Side-chain swaps in an antibody Fv against a cupin domain-containing protein from Oscillatoriaceae

Target, possibly one domain of the full protein: MINESRINEIKNTWVKKGFKCEVSITPPGEYWSSDGHETDEVIIPLEGELELSLRGKTFRSTIGEEIVIPAGEPHTFKSVGKVASRVYWLYGYEHE

Starting Fv, numbered sequentially along each chain (H: marks heavy, L: light, and unprefixed residues are the target's): VH: QVQLQESGPGLVKPSETLSLTCTVSGYSITSESRWNWIRQPFGKGLEWMGYIDGLGETNFNPSLKNRVTISRDTSKNQFSLKLSSVTAADTAVYYCARISPPPERGYWGQGTTVTVSS VL: DIQMTQSPSSLSASVGDRVTITCRASQDISKFLNWYQQKPGKAPKLLIYYADILLSGVPSRFSGSGSGTDYTFTISSLQPEDIATYFCQQWLSGLLTFGGGTKLEIK

Backbone model:
């Protein structure tokens, strides 16, 4: 069972560091890819299923999991479930 | 803070290749975004042409029958459109746009008019 | 390919009127629909995300609703500055499609 208090604690930790937080909604079957960012980026899955490729591994996300994408790290994530994927998307100041 | 600006010739002859460049400032084109080209013939609706994403992967409107190429130059933070074998039907305002999930919702260039004429 | 049918194509209304524009998708798009405003000579501006989420800074007189294939955009009390063309746009698939637009004029 995913603890909403734990999710909020993770979110607030990064927001306190100056990261912005937004909810991102991704349609089933859609994907995003990146060569990496100049700052760390964090994904906290809230609903749906994500398949992530990071550091040579591909895996499914868990609701409430803190997924840290280190600065400079190439990655791909894909919404693979039947419903839209919702995440907290936490990103640094330089990303605006 | 994020800004997109189209540049390129305003007049292109039929059968030639239309070539445009979008210069992006305030954000890296290699981040999680889709960098789109969208056009609008005068007095008509918007037509999505395609995108290039943060890894350089592309997706194109199949109605353009492989006439479209989108590429990027990461060192200049630019992405570009080529549309081959143009006709008068390709006369339009051309926009570059970041249309993607947060944080990059809805940044558009001002548009550039391209006229295809002899 | 998902086709968007937008109506009406043009609309004339008075200041203070309630304005309604509709879009119908050729298949269920599960609220993956945006509404844009385009002023003459300008690029489109996103007003409404995911059928009904109003973007920051967009006046509260604008709203969206709908699900499945049928979506509605509403201006509760038309203002003079709302003269524009309005477009819906689906984003369920990788192929984006726009409605034909509704040109809104003020009497």
């Amino acid at each position: 069972m995913i603890n909403e208090s734990r999710i909020n604690e993770i979110k607030n930790t990064w927001v306190k560091k100056g990261f912005k937080c937004e909810v991102s909604i991704t349609p089933p079957g859609e994907y995003w890819s990146s060569d990496g960012h100049e700052t760390d980026e964090v994904i906290i899955p809230l609903e749906g299923e994500l398949e992530l490729s990071l550091r040579g591994k591909t895996f499914r996300s868990t609701i409430g999991e803190e997924i840290v994408i280190p600065a400079g790290e190439p990655h791909t994530f894909k919404s693979v479930g039947k419903v839209a994927s919702r995440v907290y998307w936490l990103y640094g100041y330089e990303h605006e | 803070q994020v800004q997109l600006q189209e540049s390129g010739p305003g007049l292109v002859k039929p059968s030639e290749t239309l070539s445009l460049t979008c210069t992006v400032s305030g954000y890296s084109i290699t981040s999680e975004s889709r960098w789109n080209w969208i056009r609008q013939p005068f007095g008509k609706g918007l037509e999505w042409m395609g995108y290039i994403d943060g890894l350089g992967e592309t997706n194109f409107n199949p109605s353009l029958k492989n006439r479209v190429t989108i590429s990027r130059d990461t060192s200049k933070n630019q992405f570009s459109l080529k549309l081959s074998s143009v006709t008068a039907a390709d006369t339009a305002v051309y926009y570059c746009a970041r249309i993607s999930p947060p944080p990059e919702r809805g940044y558009w260039g001002q548009g550039t008019t391209v006229t295809v004429s002899s | 390919d998902i086709q968007m049918t937008q109506s009406p194509s043009s609309l004339s209304a008075s200041v203070g009127d309630r304005v309604t524009i509709t879009c119908r998708a050729s298949q269920d798009i599960s609220k993956f629909l945006n509404w844009y405003q385009q002023k003459p000579g300008k690029a489109p501006k996103l007003l409404i995300y995911y059928a009904d989420i109003l973007l920051s800074g967009v006046p509260s007189r604008f709203s969206g609703s709908g699900s499945g294939t049928d979506y509605t955009f509403t201006i509760s009390s038309l203002q003079p500055e709302d003269i524009a063309t309005y477009f819906c746009q689906q984003w369920l698939s990788g192929l984006l499609t726009f409605g034909g637009g509704t040109k809104l004029e003020i009497k």

Every structure and outcome here came from computation, and no affinity was measured.

1. L:F32L + L:S93R made a poorer predicted binder than the starting design, which remained the incumbent. In CDR-L1, L:F32 had lain across I25, T26, P27, P28 and A84, whereas leucine reached only P27. CDR-L3 position 93 merely grazed E30 with either side chain. Losing the broad ring was the likelier cost, though the swaps were not separated.

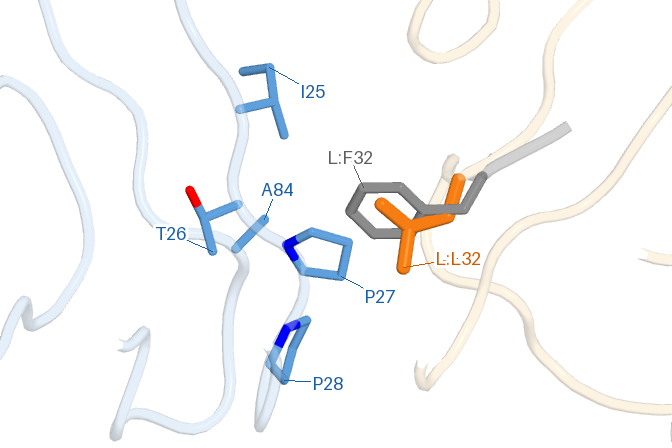
L:F32L beside I25, P27, P28 and A84, with the old side chain gray, the new one orange and target residues blue. Only one of the repeated predictions is pictured each time, with dashes for its possible hydrogen bonds; the text goes by what most predictions agree on, which may be fewer bonds.

2. H:R34K + H:R105K left predicted binding about the same, and neither was kept. Lysine at CDR-H1 position 34 preserved the salt bridge to E30 and the packing on W32, but dropped arginine's hydrogen bond to the Y31 backbone, suggesting that bond was dispensable. CDR-H3 position 105 had no lasting contact either way.

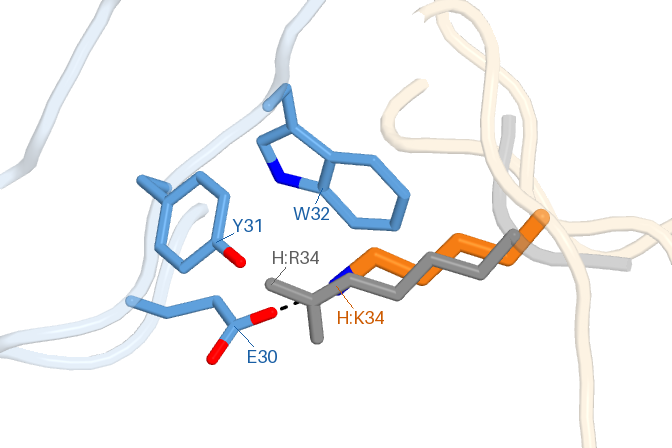
H:R34K with E30, Y31 and W32.

3. With H:S31T + H:E32Y, predicted binding was weaker. In CDR-H1, H:S31 had hydrogen-bonded to H37, while H:E32 had nestled against S34, H37, H75 and W89, hydrogen-bonding to both histidines. Both replacements only brushed the target, and H:R34 came off W32. The bulkier pair apparently seated the loop less well.

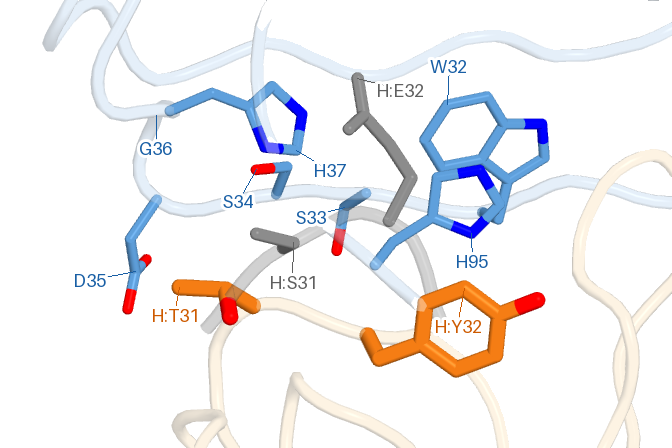
H:S31T + H:E32Y near S33, S34, D35 and H37.

4. H:E32Y + L:Y50D was computed to be strongly unfavorable. The swaps removed the histidine-binding glutamate and put a charge where CDR-L2 had rested a ring on hydrophobic I25. No reliable pose emerged, so the damage could not be traced to particular contacts.

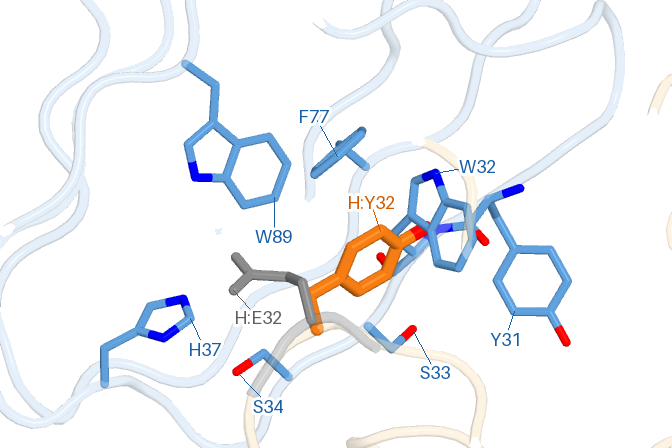
H:E32Y laid onto the earlier design's pose, near W32, S34, H37 and W89.

5. H:G54Y + L:L92H came out behind in the prediction. The CDR-H2 glycine had skimmed S33 to D35, but tyrosine only grazed Y31, and CDR-L3 position 92 lost its faint contact with P27. The pose shifted, taking L:F32 off I25 and T26. A ring may have been too large for the glycine's place, although either swap could have caused the movement.

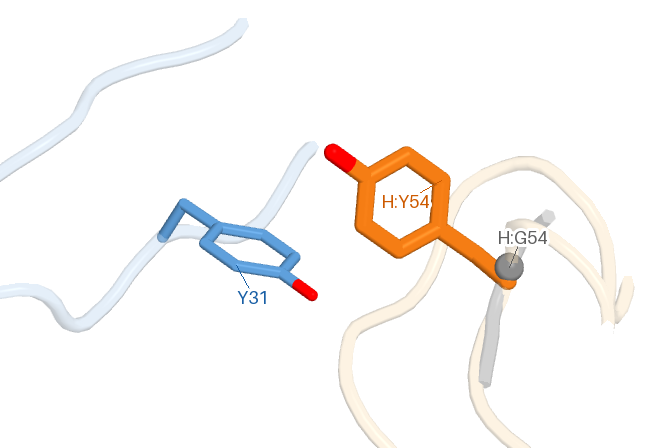
H:G54Y near Y31, with the old binder laid onto the new pose.

6. L:F32P + L:Y50N was predicted to weaken binding sharply. Both rings that had covered the stretch from I25 to P28 were gone, and the complex could not be modelled with confidence. Proline and asparagine offer much less nonpolar surface, which plausibly mattered on this patch.

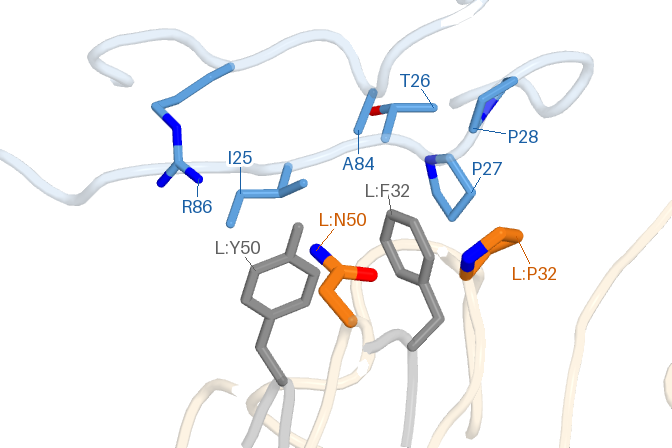
L:F32P + L:Y50N beside I25, T26, P27, P28 and A84.

7. H:S31N made no appreciable difference to the prediction and was not adopted. Asparagine leaned on H37 instead of hydrogen-bonding to it. Contacts appeared elsewhere, including H:E32 with F77 and a salt bridge from H:R105 to E96, without any net benefit.

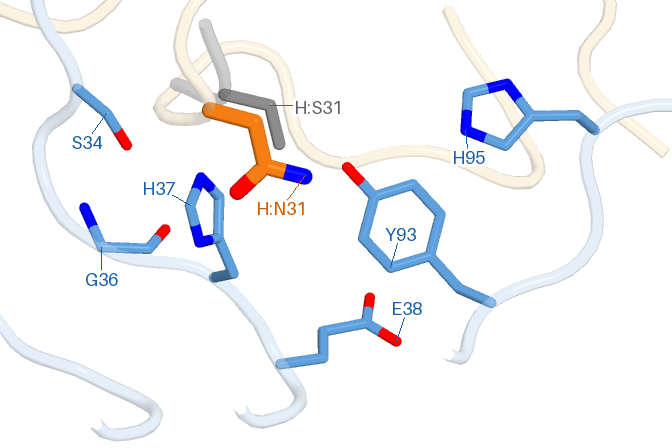
H:S31N near S34, G36 and H37.

8. L:F32R on its own gave a much poorer predicted binder, with no dependable pose. A flexible, charged side chain was probably a bad substitute for a flat ring against I25, P27, P28 and A84. This time the loss belonged to that position alone.

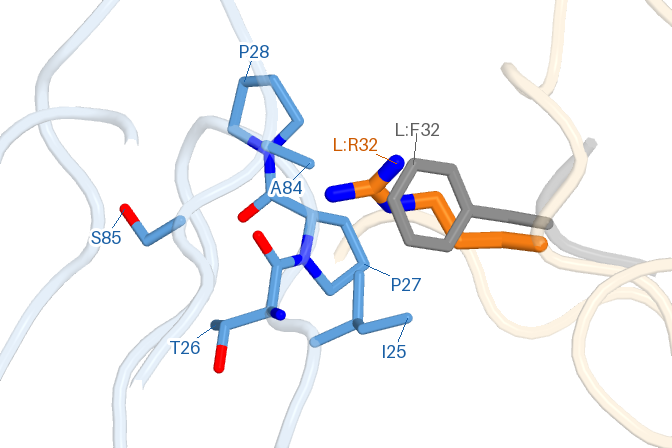
L:F32R laid onto the earlier design's pose, beside I25, P27, P28 and A84.

9. Predicted binding was far weaker with H:R34F. Arginine had paired with E30, bonded to the Y31 backbone and lain against W32. Phenylalanine could in principle pack on tryptophan but could supply neither polar interaction, and no convincing pose was found.

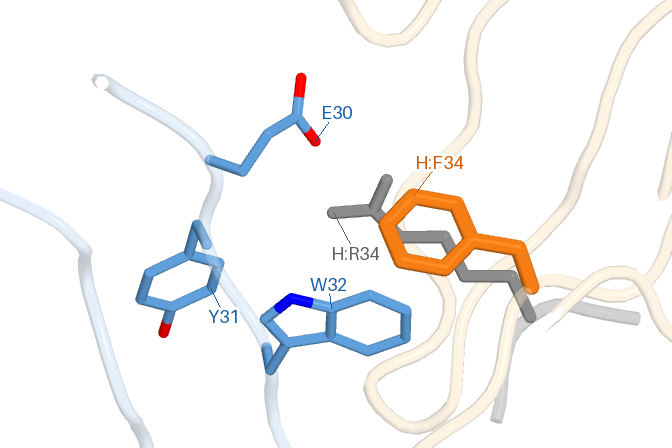
H:R34F with E30, Y31 and W32.

10. H:R34I also fell far behind in the prediction, leaving the binder's placement uncertain. Isoleucine is short, branched and uncharged, so it had nothing to offer the E30 carboxylate.

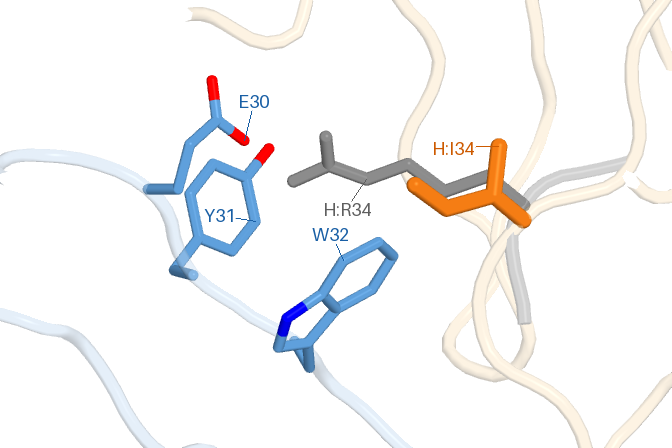
H:R34I laid onto the earlier design's pose, near E30, Y31 and W32.

11. H:R34L was likewise computed to be very unfavorable, again without a trustworthy pose. Three hydrophobic shapes had now fared badly where lysine had been tolerated. The simplest inference was that this position needed a positive charge reaching E30.

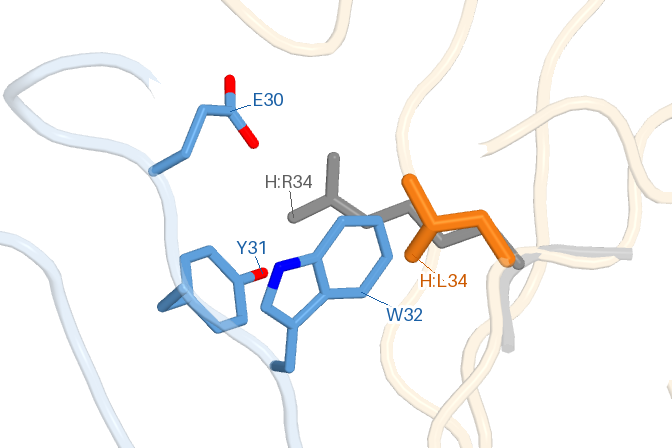
H:R34L laid onto the earlier design's pose, near E30, Y31 and W32.

12. H:L55R was predicted to strengthen binding greatly and became the incumbent. The CDR-H2 leucine had packed on S33, S34 and D35. Arginine kept the serine contacts, reached P74 and formed a salt bridge with D35, so it seemed a better match for this polar, acidic surface. Nearby, H:T30 and H:G54 gained hydrogen bonds to the backbone of G36 and D35 respectively, and H:E32 settled against W32.

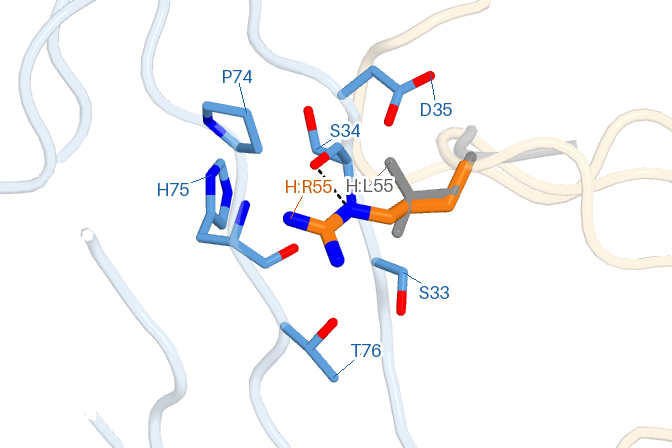
H:L55R with S33, S34, D35 and P74.

13. Against the new incumbent, H:R34K + L:F32W was a far poorer predicted binder and yielded no reliable pose. Lysine had been tolerated in round 2, which cast suspicion on tryptophan, perhaps too bulky for the surface around P27. That remained tentative, since the background differed and tryptophan was never tried alone.

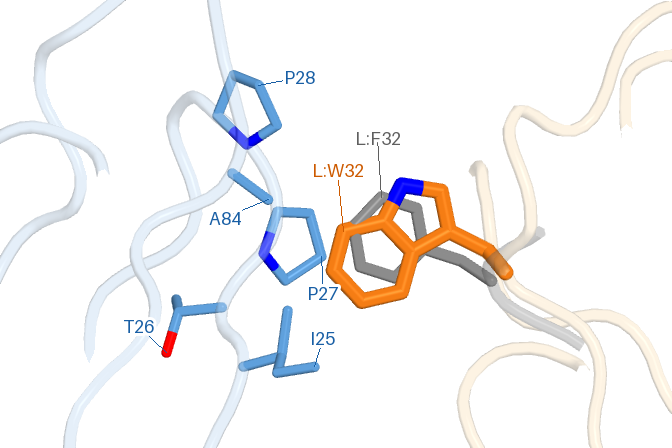
L:F32W beside I25, T26, P27, P28 and A84.

14. H:Y27N weakened predicted binding. This CDR-H1 tyrosine had rested on E94, near the end of the target chain, whereas asparagine scarcely reached Y93. The salt bridge from H:R55 to D35 and the packing of H:P101 on W89 also disappeared, so the ring may have helped position the heavy-chain loops.

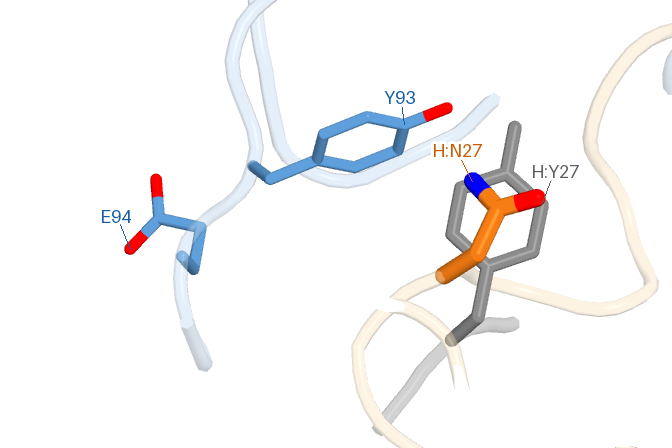
H:Y27N near Y93 and E94.

15. H:E104R came out far behind in the prediction. The CDR-H3 glutamate had sat against E22, so reversing its charge might have looked helpful. But arginine packed on W89 and formed no salt bridge with E22, while H:T30 lost its hold on S34 and D35. That distant disruption may have outweighed any relief from repulsion.

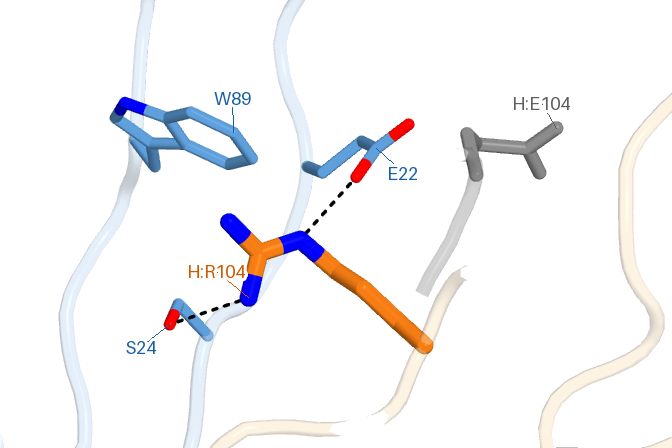
H:E104R near E22, S24 and W89, with the old binder laid onto the new pose.

16. H:E32Y, now alone, was computed to be unfavorable. Tyrosine kept the H75 hydrogen bond, added packing on S33, E41 and F77, and removed a negative charge close to E41, but lost the hydrogen bond to H37. The contacts did not clearly explain the result; glutamate may simply have suited the histidine-lined site better.

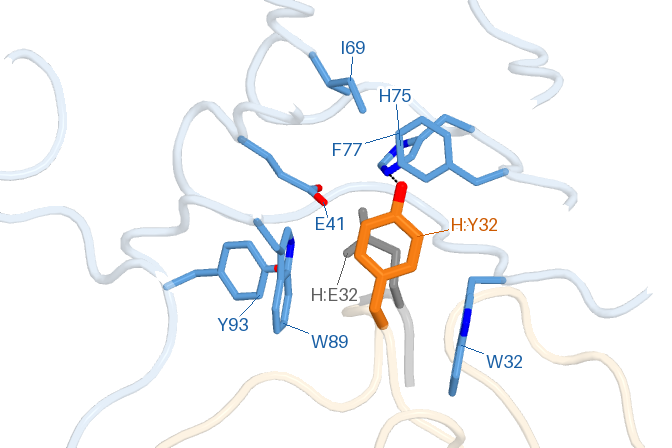
H:E32Y among W32, E41, H75, F77 and W89.

17. Predicted binding was stronger with H:T30S + H:P101M, and both swaps entered the incumbent. In CDR-H3, methionine gave up proline's backbone hydrogen bond to S24 but packed on S24 and F77 as well as W32 and W89. In CDR-H1, serine retained only threonine's backbone bond to D35. Elsewhere, H:R105 gained a salt bridge to E41, while H:R72 lost one to D35. A flexible nonpolar chain filling the aromatic cluster was a plausible explanation, but neither swap was tested alone.

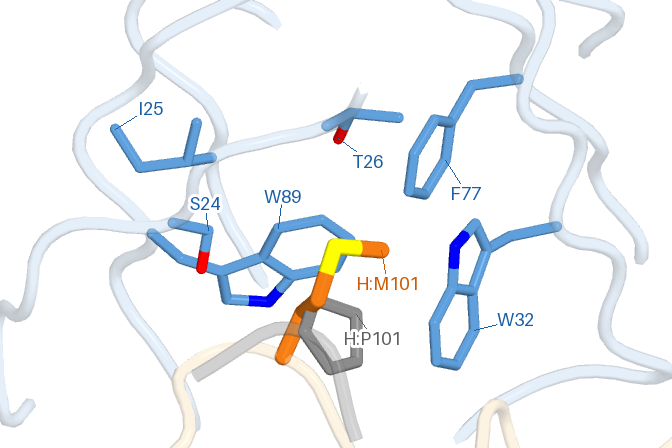
H:P101M with S24, W32, F77 and W89.

18. L:Y49N was predicted to weaken binding substantially and was dropped. Although a framework residue, the tyrosine had packed on I25 and hydrogen-bonded to its backbone. Asparagine, presumably too short, made no stable contact. Across the interface, H:E32 also left W89 and H:M101 left F77.

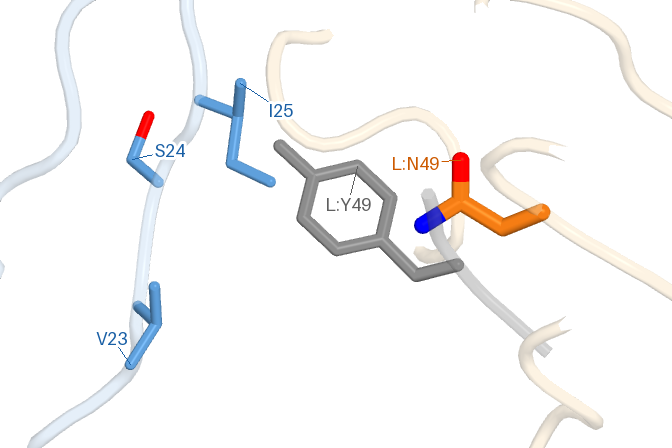
L:Y49N near V23, S24 and I25.

The best design overall was the round 17 incumbent, carrying H:T30S + H:L55R + H:P101M. It had a confidently modelled interface and was a far better predicted binder than the start.

Final sequence: VH: QVQLQESGPGLVKPSETLSLTCTVSGYSISSESRWNWIRQPFGKGLEWMGYIDGRGETNFNPSLKNRVTISRDTSKNQFSLKLSSVTAADTAVYYCARISMPPERGYWGQGTTVTVSS VL: DIQMTQSPSSLSASVGDRVTITCRASQDISKFLNWYQQKPGKAPKLLIYYADILLSGVPSRFSGSGSGTDYTFTISSLQPEDIATYFCQQWLSGLLTFGGGTKLEIK

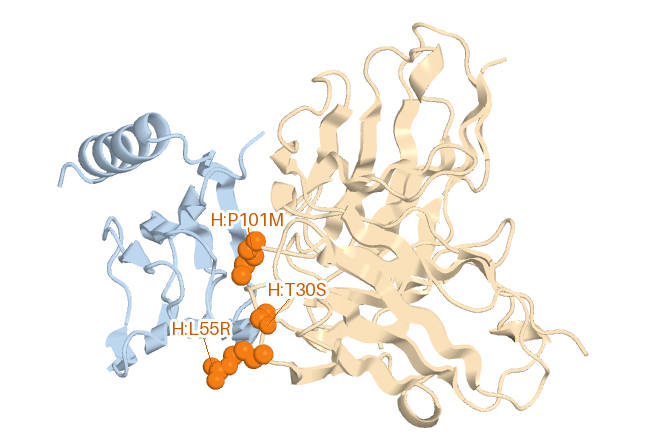
The whole final complex, with the target pale blue, the binder pale orange and side chains that differ from the start as orange spheres.

For this target, the predictions favored long, positive side chains facing two acidic residues: arginine at H:55 for D35, and arginine (or possibly lysine) at H:34 for E30. They favored glutamate over tyrosine at H:32, beside H37 and W32. Methionine at H:101 suited the cluster of W32, F77 and W89, with the caveat that it arrived together with serine at H:30, whose backbone held D35. On the light chain, the stretch from I25 to P28 was best covered by the original rings: phenylalanine at L:32, tyrosine at L:49 and probably tyrosine at L:50.

The predictions argued against hydrophobic residues at H:34, asparagine in place of the tyrosines at H:27 and L:49, and arginine at H:104, despite the neighboring E22. Every variant that replaced L:F32 also fell behind. Adding contacts or removing a like-charge pair was not enough by itself to improve predicted binding.